A surface rich in amides and charged side chains poses a chemical problem: a binder must replace the water around these groups while finding enough nonpolar surface to pack against. Here that surface is a largely helical face of dynein light chain Tctex-type 3 from Schistosomatidae, and the binder is an antibody Fv. All structures and binding effects below are computed, not measured.

Target: MSDLNNVTGSNILKFSQEEAENIIKKCIQNIIGTNSYTNESAKEWARTIVDNCRSDLVKLGKPFKYIVNCTITQKPGSGVYSASSCYWDTGKDGNCKVKWENNHVYCIVVAFAISL

Starting Fv: VH: QVQLQQSGSEMARPGASVKLPCKASGDDFDYDNMHWVKQRHGHGPEWIGNIIYKGGIANYAEKFKNKVTLTVDRSSRTVYMHLSRLTSEDSAVYYCTRNLLLQSLAYWGQGTSLTVSS VL: DILMTQTPLSLPVSLGDQASISCRSSQNPSDWEGFLFLEWYLQRPGQSPKLLIYKASSRASGVPDRFSGSGSGTDFTLKISRVEAEDLGIYYCFQSWHGPYTFGGGTKLEIK

Here is the predicted structure of the unmutated complex.
């Protein structure tokens, strides 16, 4: 809180889409890996992914509130489309979307970073 | 600071099972991703698998799926690697290691030397 | 499985020499735009491996700037601009892009 008040407009403290995507990809890879789909596993994966992604994004030490959403679908399937819209400060706030897959599932994670 | 404490040496007979501990110190343990690595004398390391502390979700390399089970004891902040049906090919040093964001294997334990002999 | 192939297997040097170690992956991670889960580790005799480089080119904390990583696609290189005695040991590349995660076979950096 007080320590972050001294850094205004710094590129180091701005949301980096690439940095967040890399963190999210690593989280998904470490949790799902090559495992096969079951409804029980997918439920546990989604919960674990959103918690771990949020935790890792917080570790970046940037002044954001985070919202993380995870959707997992089994292969083969009828398809999935995901969209979002935000009314916010486009100069300070950001988001990213990661599409990940293994032989058994698709996983979509969307993260939003809202400036404090 | 993150420190990973492993036992130094373990002896076992063929056909037995062993349970190798890795105790982590430090905060923020719930979301830790802990990896295990095998290294036989004179050989390169092999990734065995990983476990997420919260929920106990584990992934294994195929060659270790029927040999290794990873578990978490939340009360003692310890991850365990259980090795079953030991053979001499299981004689190796076993490392636990912990990620730091994009650094996959950032912190390493000192390793446990397992000797399997008659 | 992604196979990681290192060359050379042994690299004799004199202290102060420049050293270059190559790692090639069996799969091209180019679909990961600007995203590389390639790492380099040094294992000194009798010690645990130690992370040197992550994301192909980023130095871990405390790693001297004489170490540099580069590469893209399937071809990666670790360079040491001036070899010191503490740099001797076995170097491993490592990928965590696709499970199971895999190490290279190793390159031993040793005195001529």
């Amino acid at each position: 809180m007080s320590d972050l008040n001294n850094v205004t407009g710094s590129n180091i403290l701005k949301f980096s889409q690439e940095e967040a995507e890399n963190i999210i990809k690593k989280c998904i890879q470490n949790i799902i890996g090559t495992n096969s789909y079951t409804n029980e596993s997918a439920k546990e994966w989604a919960r674990t992914i959103v918690d771990n992604c949020r935790s890792d994004l917080v570790k970046l030490g940037k002044p954001f509130k985070y919202i993380v959403n995870c959707t997992i679908t089994q292969k083969p399937g009828s398809g999935v489309y995901s969209a979002s819209s935000c009314y916010w400060d486009t100069g300070k706030d950001g988001n990213c979307k990661v599409k990940w897959e293994n032989n058994h599932v698709y996983c979509i994670v969307v993260a939003f970073a809202i400036s404090l | 600071q993150v420190q990973l404490q492993q036992s130094g040496s373990e002896m076992a007979r063929p056909g037995a099972s062993v349970k190798l501990p890795c105790k982590a110190s430090g905060d923020d343990f719930d979301y830790d991703n802990m990896h295990w690595v095998k290294q036989r004398h004179g050989h390169g390391p092999e990734w065995i698998g990983n476990i997420i502390y919260k929920g106990g979700i584990a992934n294994y390399a195929e060659k270790f799926k029927n040999k290794v089970t990873l578990t978490v004891d939340r009360s003692s902040r310890t991850v365990y690697m259980h090795l079953s049906r030991l053979t001499s090919e299981d004689s190796a040093v076993y490392y636990c290691t912990r990620n730091l964001l994009l650094q996959s294997l950032a912190y390493w334990g000192q390793g446990t030397s397992l000797t399997v002999s008659s | 499985d992604i196979l990681m192939t290192q060359t050379p297997l042994s690299l004799p040097v004199s202290l102060g020499d420049q050293a270059s170690i190559s790692c090639r992956s069996s799969q091209n991670p180019s679909d990961w735009e600007g995203f590389l889960f390639l790492e380099w580790y040094l294992q000194r005799p009798g010690q645990s491996p130690k992370l040197l480089i992550y994301k192909a080119s980023s130095r871990a904390s405390g790693v001297p700037d004489r170490f540099s990583g580069s590469g893209s696609g399937t071809d990666f290189t670790l360079k040491i601009s001036r070899v010191e005695a503490e740099d001797l040991g076995i170097y491993y590349c490592f990928q965590s892009w696709h499970g199971p995660y895999t190490f290279g076979g190793g390159t031993k950096l040793e005195i001529k």

Binder residues carry HC or LC for heavy or light chain, numbered sequentially along each; unprefixed residues are the target's. Each mutant derives from the reference, the best design so far.

## Mutant 1

In HC Y31H with LC D31E, the original tyrosine lies against D51, N52 and S55 and hydrogen-bonds to R54; the aspartate has no stable contact. This sequence is predicted to bind more tightly and becomes the reference. Histidine keeps the packing and bonds to S55 instead. Its smaller, polar ring may suit this patch, although the noncontacting glutamate could also contribute.

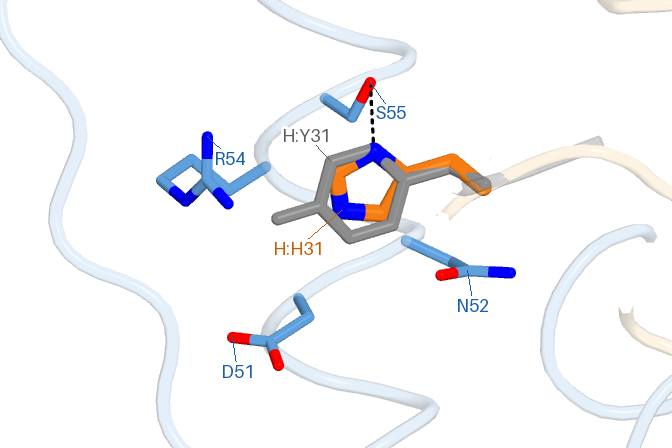
HC Y31H beside D51, N52, R54 and S55, with the old side chain gray, the new orange and target residues blue. In every panel, a dashed line is a polar contact in that particular model; the text goes by what most predictions agree on, which may be fewer bonds.

## Mutant 2

HC G55P/I57L/L101V/S104H replaces a glycine grazing E44, an isoleucine on I31, E44, W45 and T48, a leucine on D56 and K59, and a serine bonded to K26. The prediction is reduced binding. Proline and valine add packing, but HC L57 misses I31 and histidine merely rests against K26. These losses, and a broken salt bridge between HC K54 and D51, may outweigh the gains.

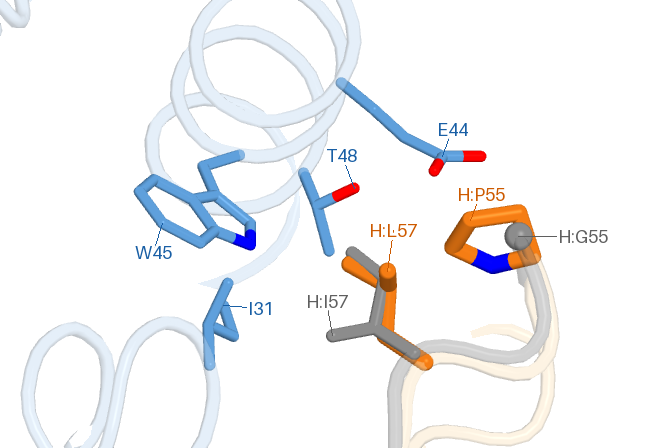
HC G55P/I57L near I31, E44, W45 and T48.

## Mutant 3

HC I52F/N59T/L101R with LC S96N changes, respectively, packing on I31, hydrogen bonds to N30 and N35, packing on D56 and K59, and bonds to K26 and Q29. Against the reference, modelled binding is far weaker. No reliable pose emerges, so contacts cannot explain the loss.

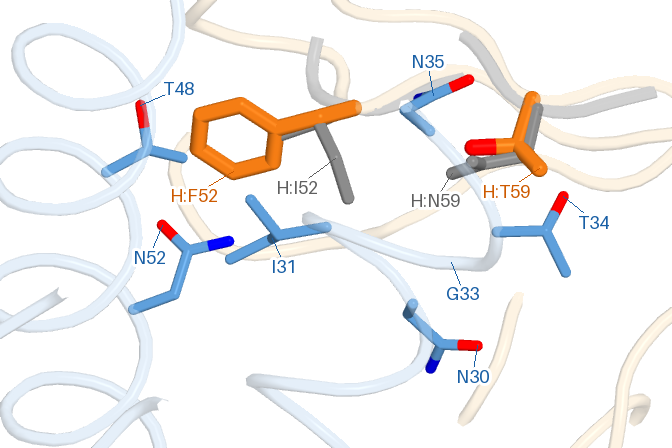
HC I52F/N59T overlaid on the earlier pose, near N30, I31 and N35.

## Mutant 4

HC N50S/G55N/I57W with LC W97T replaces an asparagine bonded to the N30 backbone, the glycine and isoleucine by E44, and a tryptophan brushing Q29. The computed classification is strongly affinity-reducing. HC W57 keeps the isoleucine's partners and new bonds reach T48 and K25, but HC S50 loses contact. Serine may be too short, though no swap is isolated.

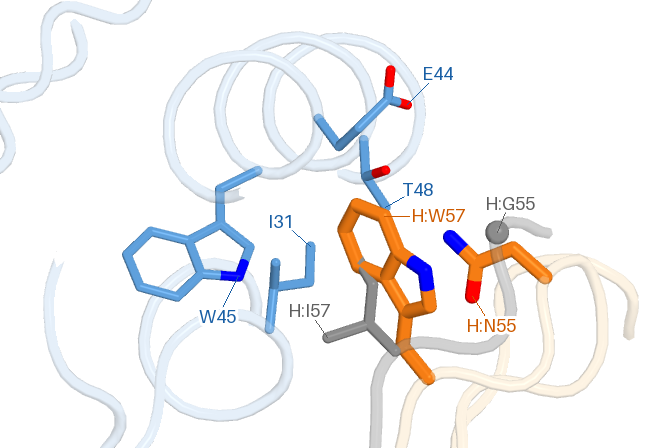
HC G55N/I57W beside I31, E44, W45 and T48.

## Mutant 5

HC D30E/N33R alters an aspartate grazing N52 and an asparagine packed against N30. The resulting sequence is expected to bind more loosely. Glutamate makes no lasting contact, while arginine retains N30, bonds to N52 and pairs with D56. Accommodating and desolvating arginine may cost more than these contacts return.

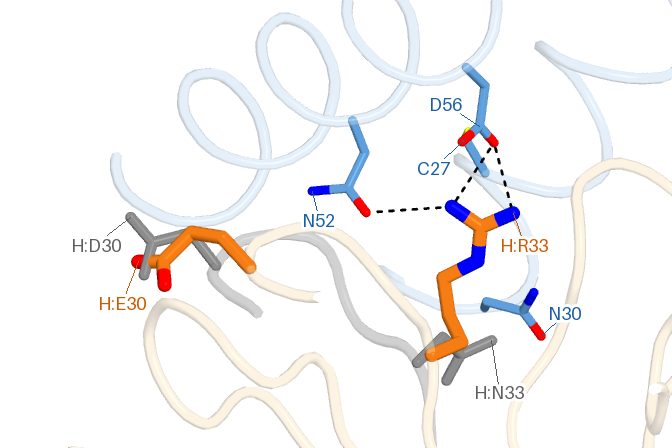
HC D30E/N33R near N30, N52 and D56.

## Mutant 6

HC D28K with LC G34W replaces an aspartate that bonds to S55 and pairs with K59, and a glycine without stable contacts. The prediction is sharply reduced binding. Neither new residue engages the target. Charge reversal near K59 is a plausible cause, although tryptophan may also disturb its loop, where LC F35 and LC F37 lose N22.

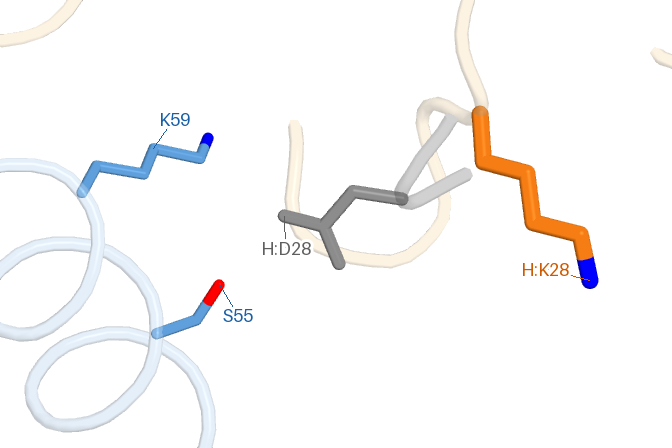
HC D28K with S55 and K59.

## Mutant 7

HC H31T/L101A with LC S96M/H98Y affects the histidine on D51, N52 and S55, the leucine on D56 and K59, the serine bonded to K26 and Q29, and a histidine skimming Q29. Predicted binding is much weaker than the reference's. The complex cannot be modelled confidently, leaving the cause unresolved.

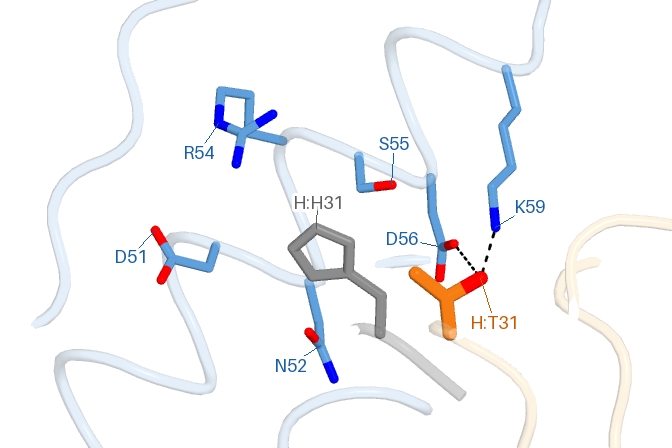
HC H31T near D51, N52 and S55.

## Mutant 8

HC N33V/I52V with LC E33N/H98K changes residues packed against N30 and I31, a glutamate close to E101, and the histidine skimming Q29. The mutant is computed to be affinity-enhancing, and all four swaps enter the reference. Both valines preserve the packing, lysine stays peripheral, and LC N33 meets W100 and bonds to the E101 backbone. Relief of charge repulsion is a likely contributor, but the swaps are not tested separately.

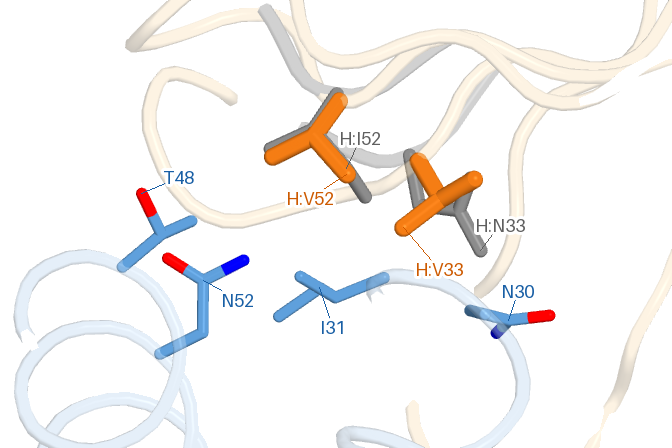
HC N33V/I52V beside N30 and I31.

## Mutant 9

HC L102R/S104Y replaces the leucine against N22 and I23 and a serine bonded to K26. This sequence is predicted to bind far more loosely. The pose shifts, with arginine reaching N52 and forming a salt bridge to D56, while tyrosine finds no partner. The new ion pair apparently cannot replace the original packing and hydrogen bond.

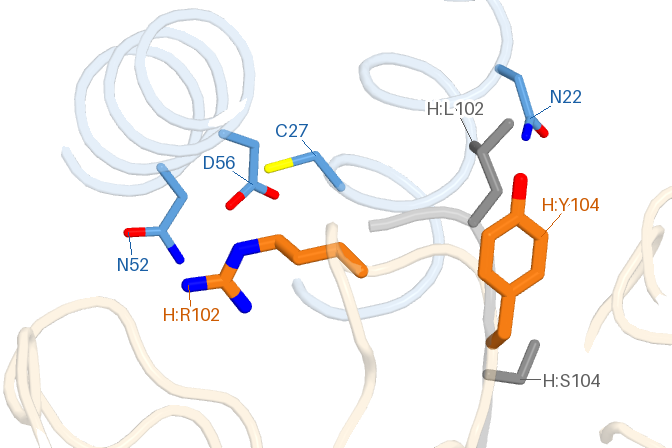
HC L102R/S104Y near N22, N52 and D56, with the old binder overlaid on the new pose.

## Mutant 10

HC S104D with LC N33M/F35Y/S96I exchanges both serines bonded to K26, the asparagine at W100 and E101, and a phenylalanine on K25 and W100. The calculation points to reduced binding. Aspartate pairs with K26, but isoleucine bonds only to Q29, through its backbone, and methionine and tyrosine move to E18. Leaving the W100 patch may outweigh the salt bridge.

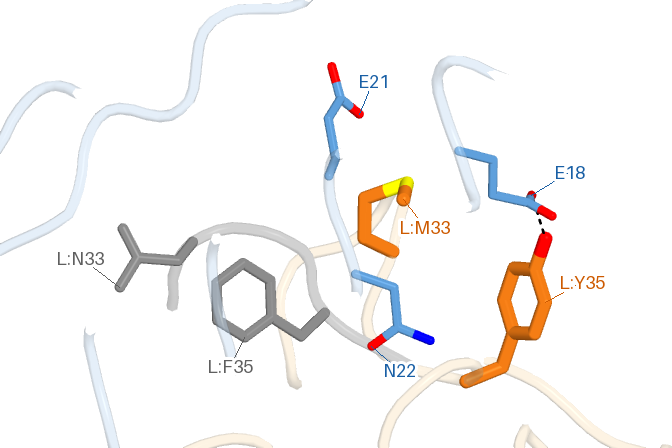
LC N33M/F35Y near E18, E21 and N22, with the old binder overlaid on the new pose.

## Mutant 11

HC N59S/L102G shortens an asparagine bonded to N35 and the N30 and I31 backbone, and the leucine on N22 and I23. Relative to the reference, expected binding is far weaker. Both replacements make only glancing contact, suggesting that reach matters at one or both positions.

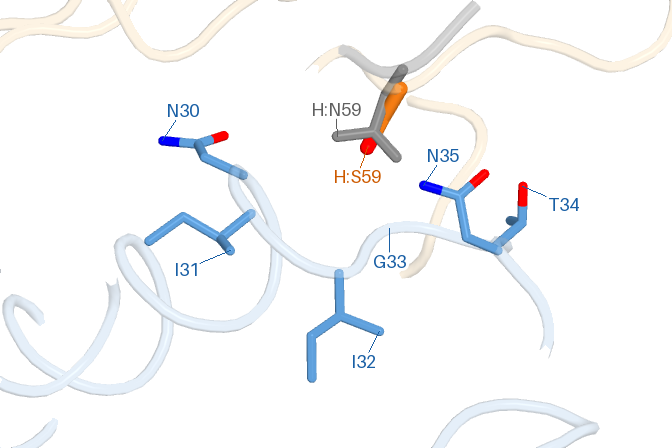
HC N59S beside N30, I31 and N35.

## Mutant 12

HC N99G with LC S30E/W32D/W97A replaces an asparagine bonded to N30, a noncontacting serine, and tryptophans resting on N102 and brushing Q29. The modelled classification is roughly affinity-neutral, and the reference stays. The N30 bond and N102 packing disappear, as do the HC H31 bonds to D51 and S55. These contacts seem dispensable, unless opposing effects cancel.

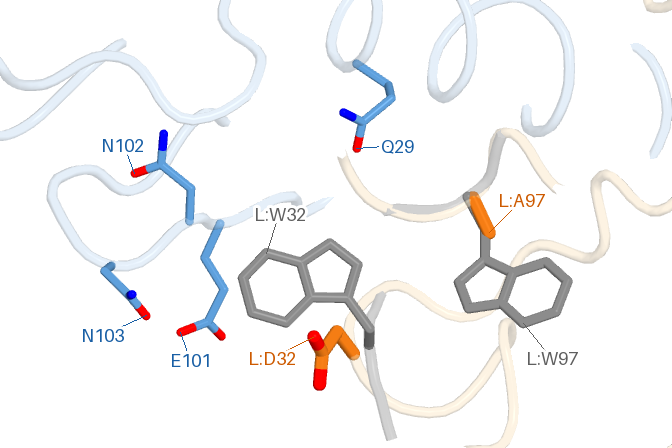
LC W32D/W97A near Q29, E101 and N102.

## Mutant 13

HC A58T with LC W32D changes an alanine whose backbone bonds to N35 and the tryptophan on N102. The sequence is predicted to bind about as tightly and is not carried forward. Threonine keeps the backbone bond, which needs no particular side chain. Aspartate makes no contact and LC N33 loses W100 and E101, suggesting that this edge contributes little.

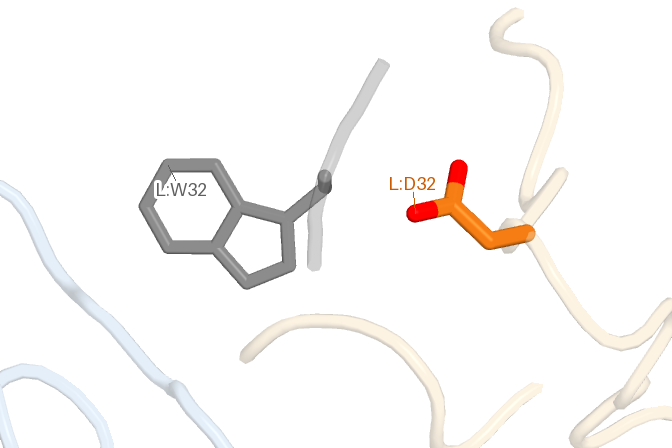
LC W32D, with the old binder overlaid on the new pose and no target residue close enough to draw.

## Mutant 14

HC H31S with LC F35S/E39D/Y101L replaces the histidine on D51, N52 and S55, the phenylalanine on K25 and W100, a glutamate grazing K26, and a tyrosine that lies on Q29 and bonds to N30. The prediction is greatly reduced binding. The pose shifts; leucine retains Q29, but the other replacements largely disengage. Removing several rings together probably leaves too little complementary surface.

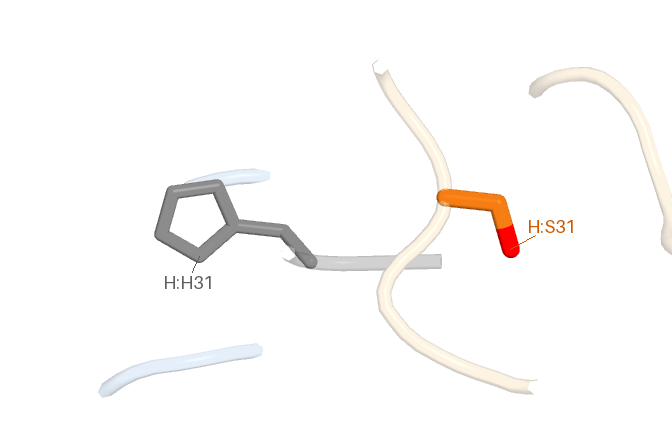
HC H31S, with the old binder overlaid on the new pose and no target residue within drawing range.

## Mutant 15

HC V33M/N99L changes two partners of N30, one packing and one hydrogen-bonding. Computed binding is far weaker than the reference's. Methionine keeps N30, leucine has no stable contact, and HC H31 loses interactions with D51, N52 and S55. Because mutant 12 tolerates glycine at HC 99, crowding is a likelier explanation than the missing hydrogen bonds.

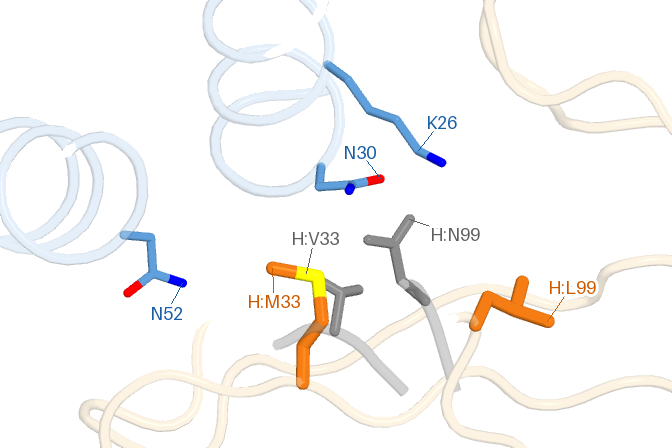
HC V33M/N99L near K26, N30 and N52.

## Mutant 16

LC F35Q/Y101H replaces the rings on K25 and W100 and on Q29 and N30. The predicted classification is affinity-reducing. Glutamine loses contact, while histidine retains Q29 without bonding to N30. Lost aromatic packing, the missing hydroxyl or both may be responsible.

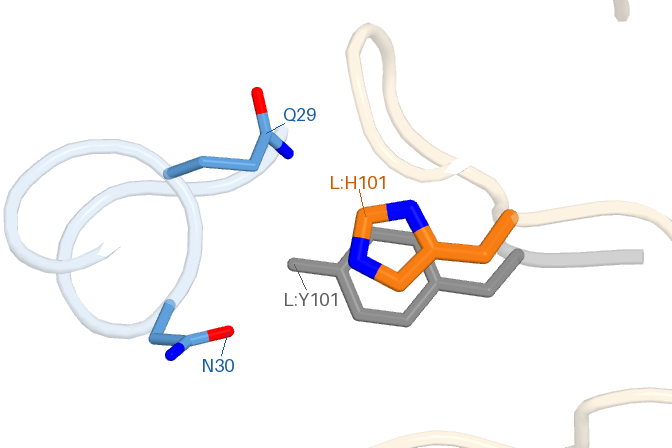
LC Y101H beside Q29 and N30.

## The resulting design

The best design is mutant 8, carrying HC Y31H/N33V/I52V and LC D31E/E33N/H98K. Its interface is modelled confidently, and its predicted binding is far better than that of the starting Fv.

Final Fv: VH: QVQLQQSGSEMARPGASVKLPCKASGDDFDHDVMHWVKQRHGHGPEWIGNIVYKGGIANYAEKFKNKVTLTVDRSSRTVYMHLSRLTSEDSAVYYCTRNLLLQSLAYWGQGTSLTVSS VL: DILMTQTPLSLPVSLGDQASISCRSSQNPSEWNGFLFLEWYLQRPGQSPKLLIYKASSRASGVPDRFSGSGSGTDFTLKISRVEAEDLGIYYCFQSWKGPYTFGGGTKLEIK

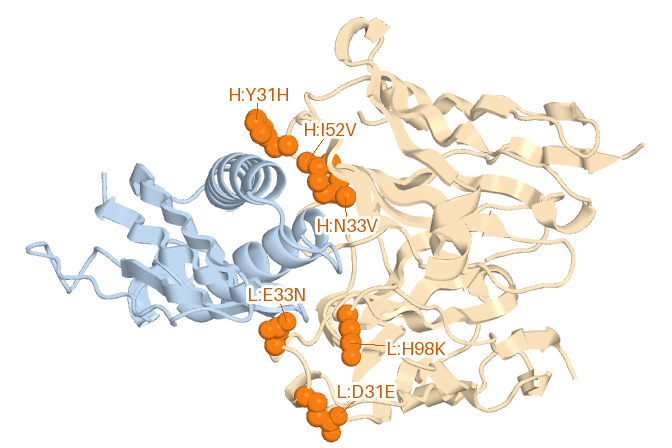
The final complex, with the target pale blue, the binder pale orange and side chains that differ from the start as orange spheres.

The predictions favor a close fit around K26, N30 and I31, although grouped swaps make individual preferences tentative. Compact valines at HC 33 and HC 52 and isoleucine at HC 57 supply packing. HC N50, HC N59 and LC Y101 provide hydrogen bonds around N30, and the small hydroxyl side chains of HC S104 and LC S96 meet K26.

Around this core, the models favor histidine at HC 31, an acid at HC 28 near K59, leucines at HC 101 and HC 102, phenylalanine at LC 35 and a neutral amide at LC 33 near E101. LC 32 and HC 58 appear more permissive. The predictions argue against placing like charges together, adding bulk beside N30 or K26, shortening the main contact residues, and trading established packing for a new salt bridge.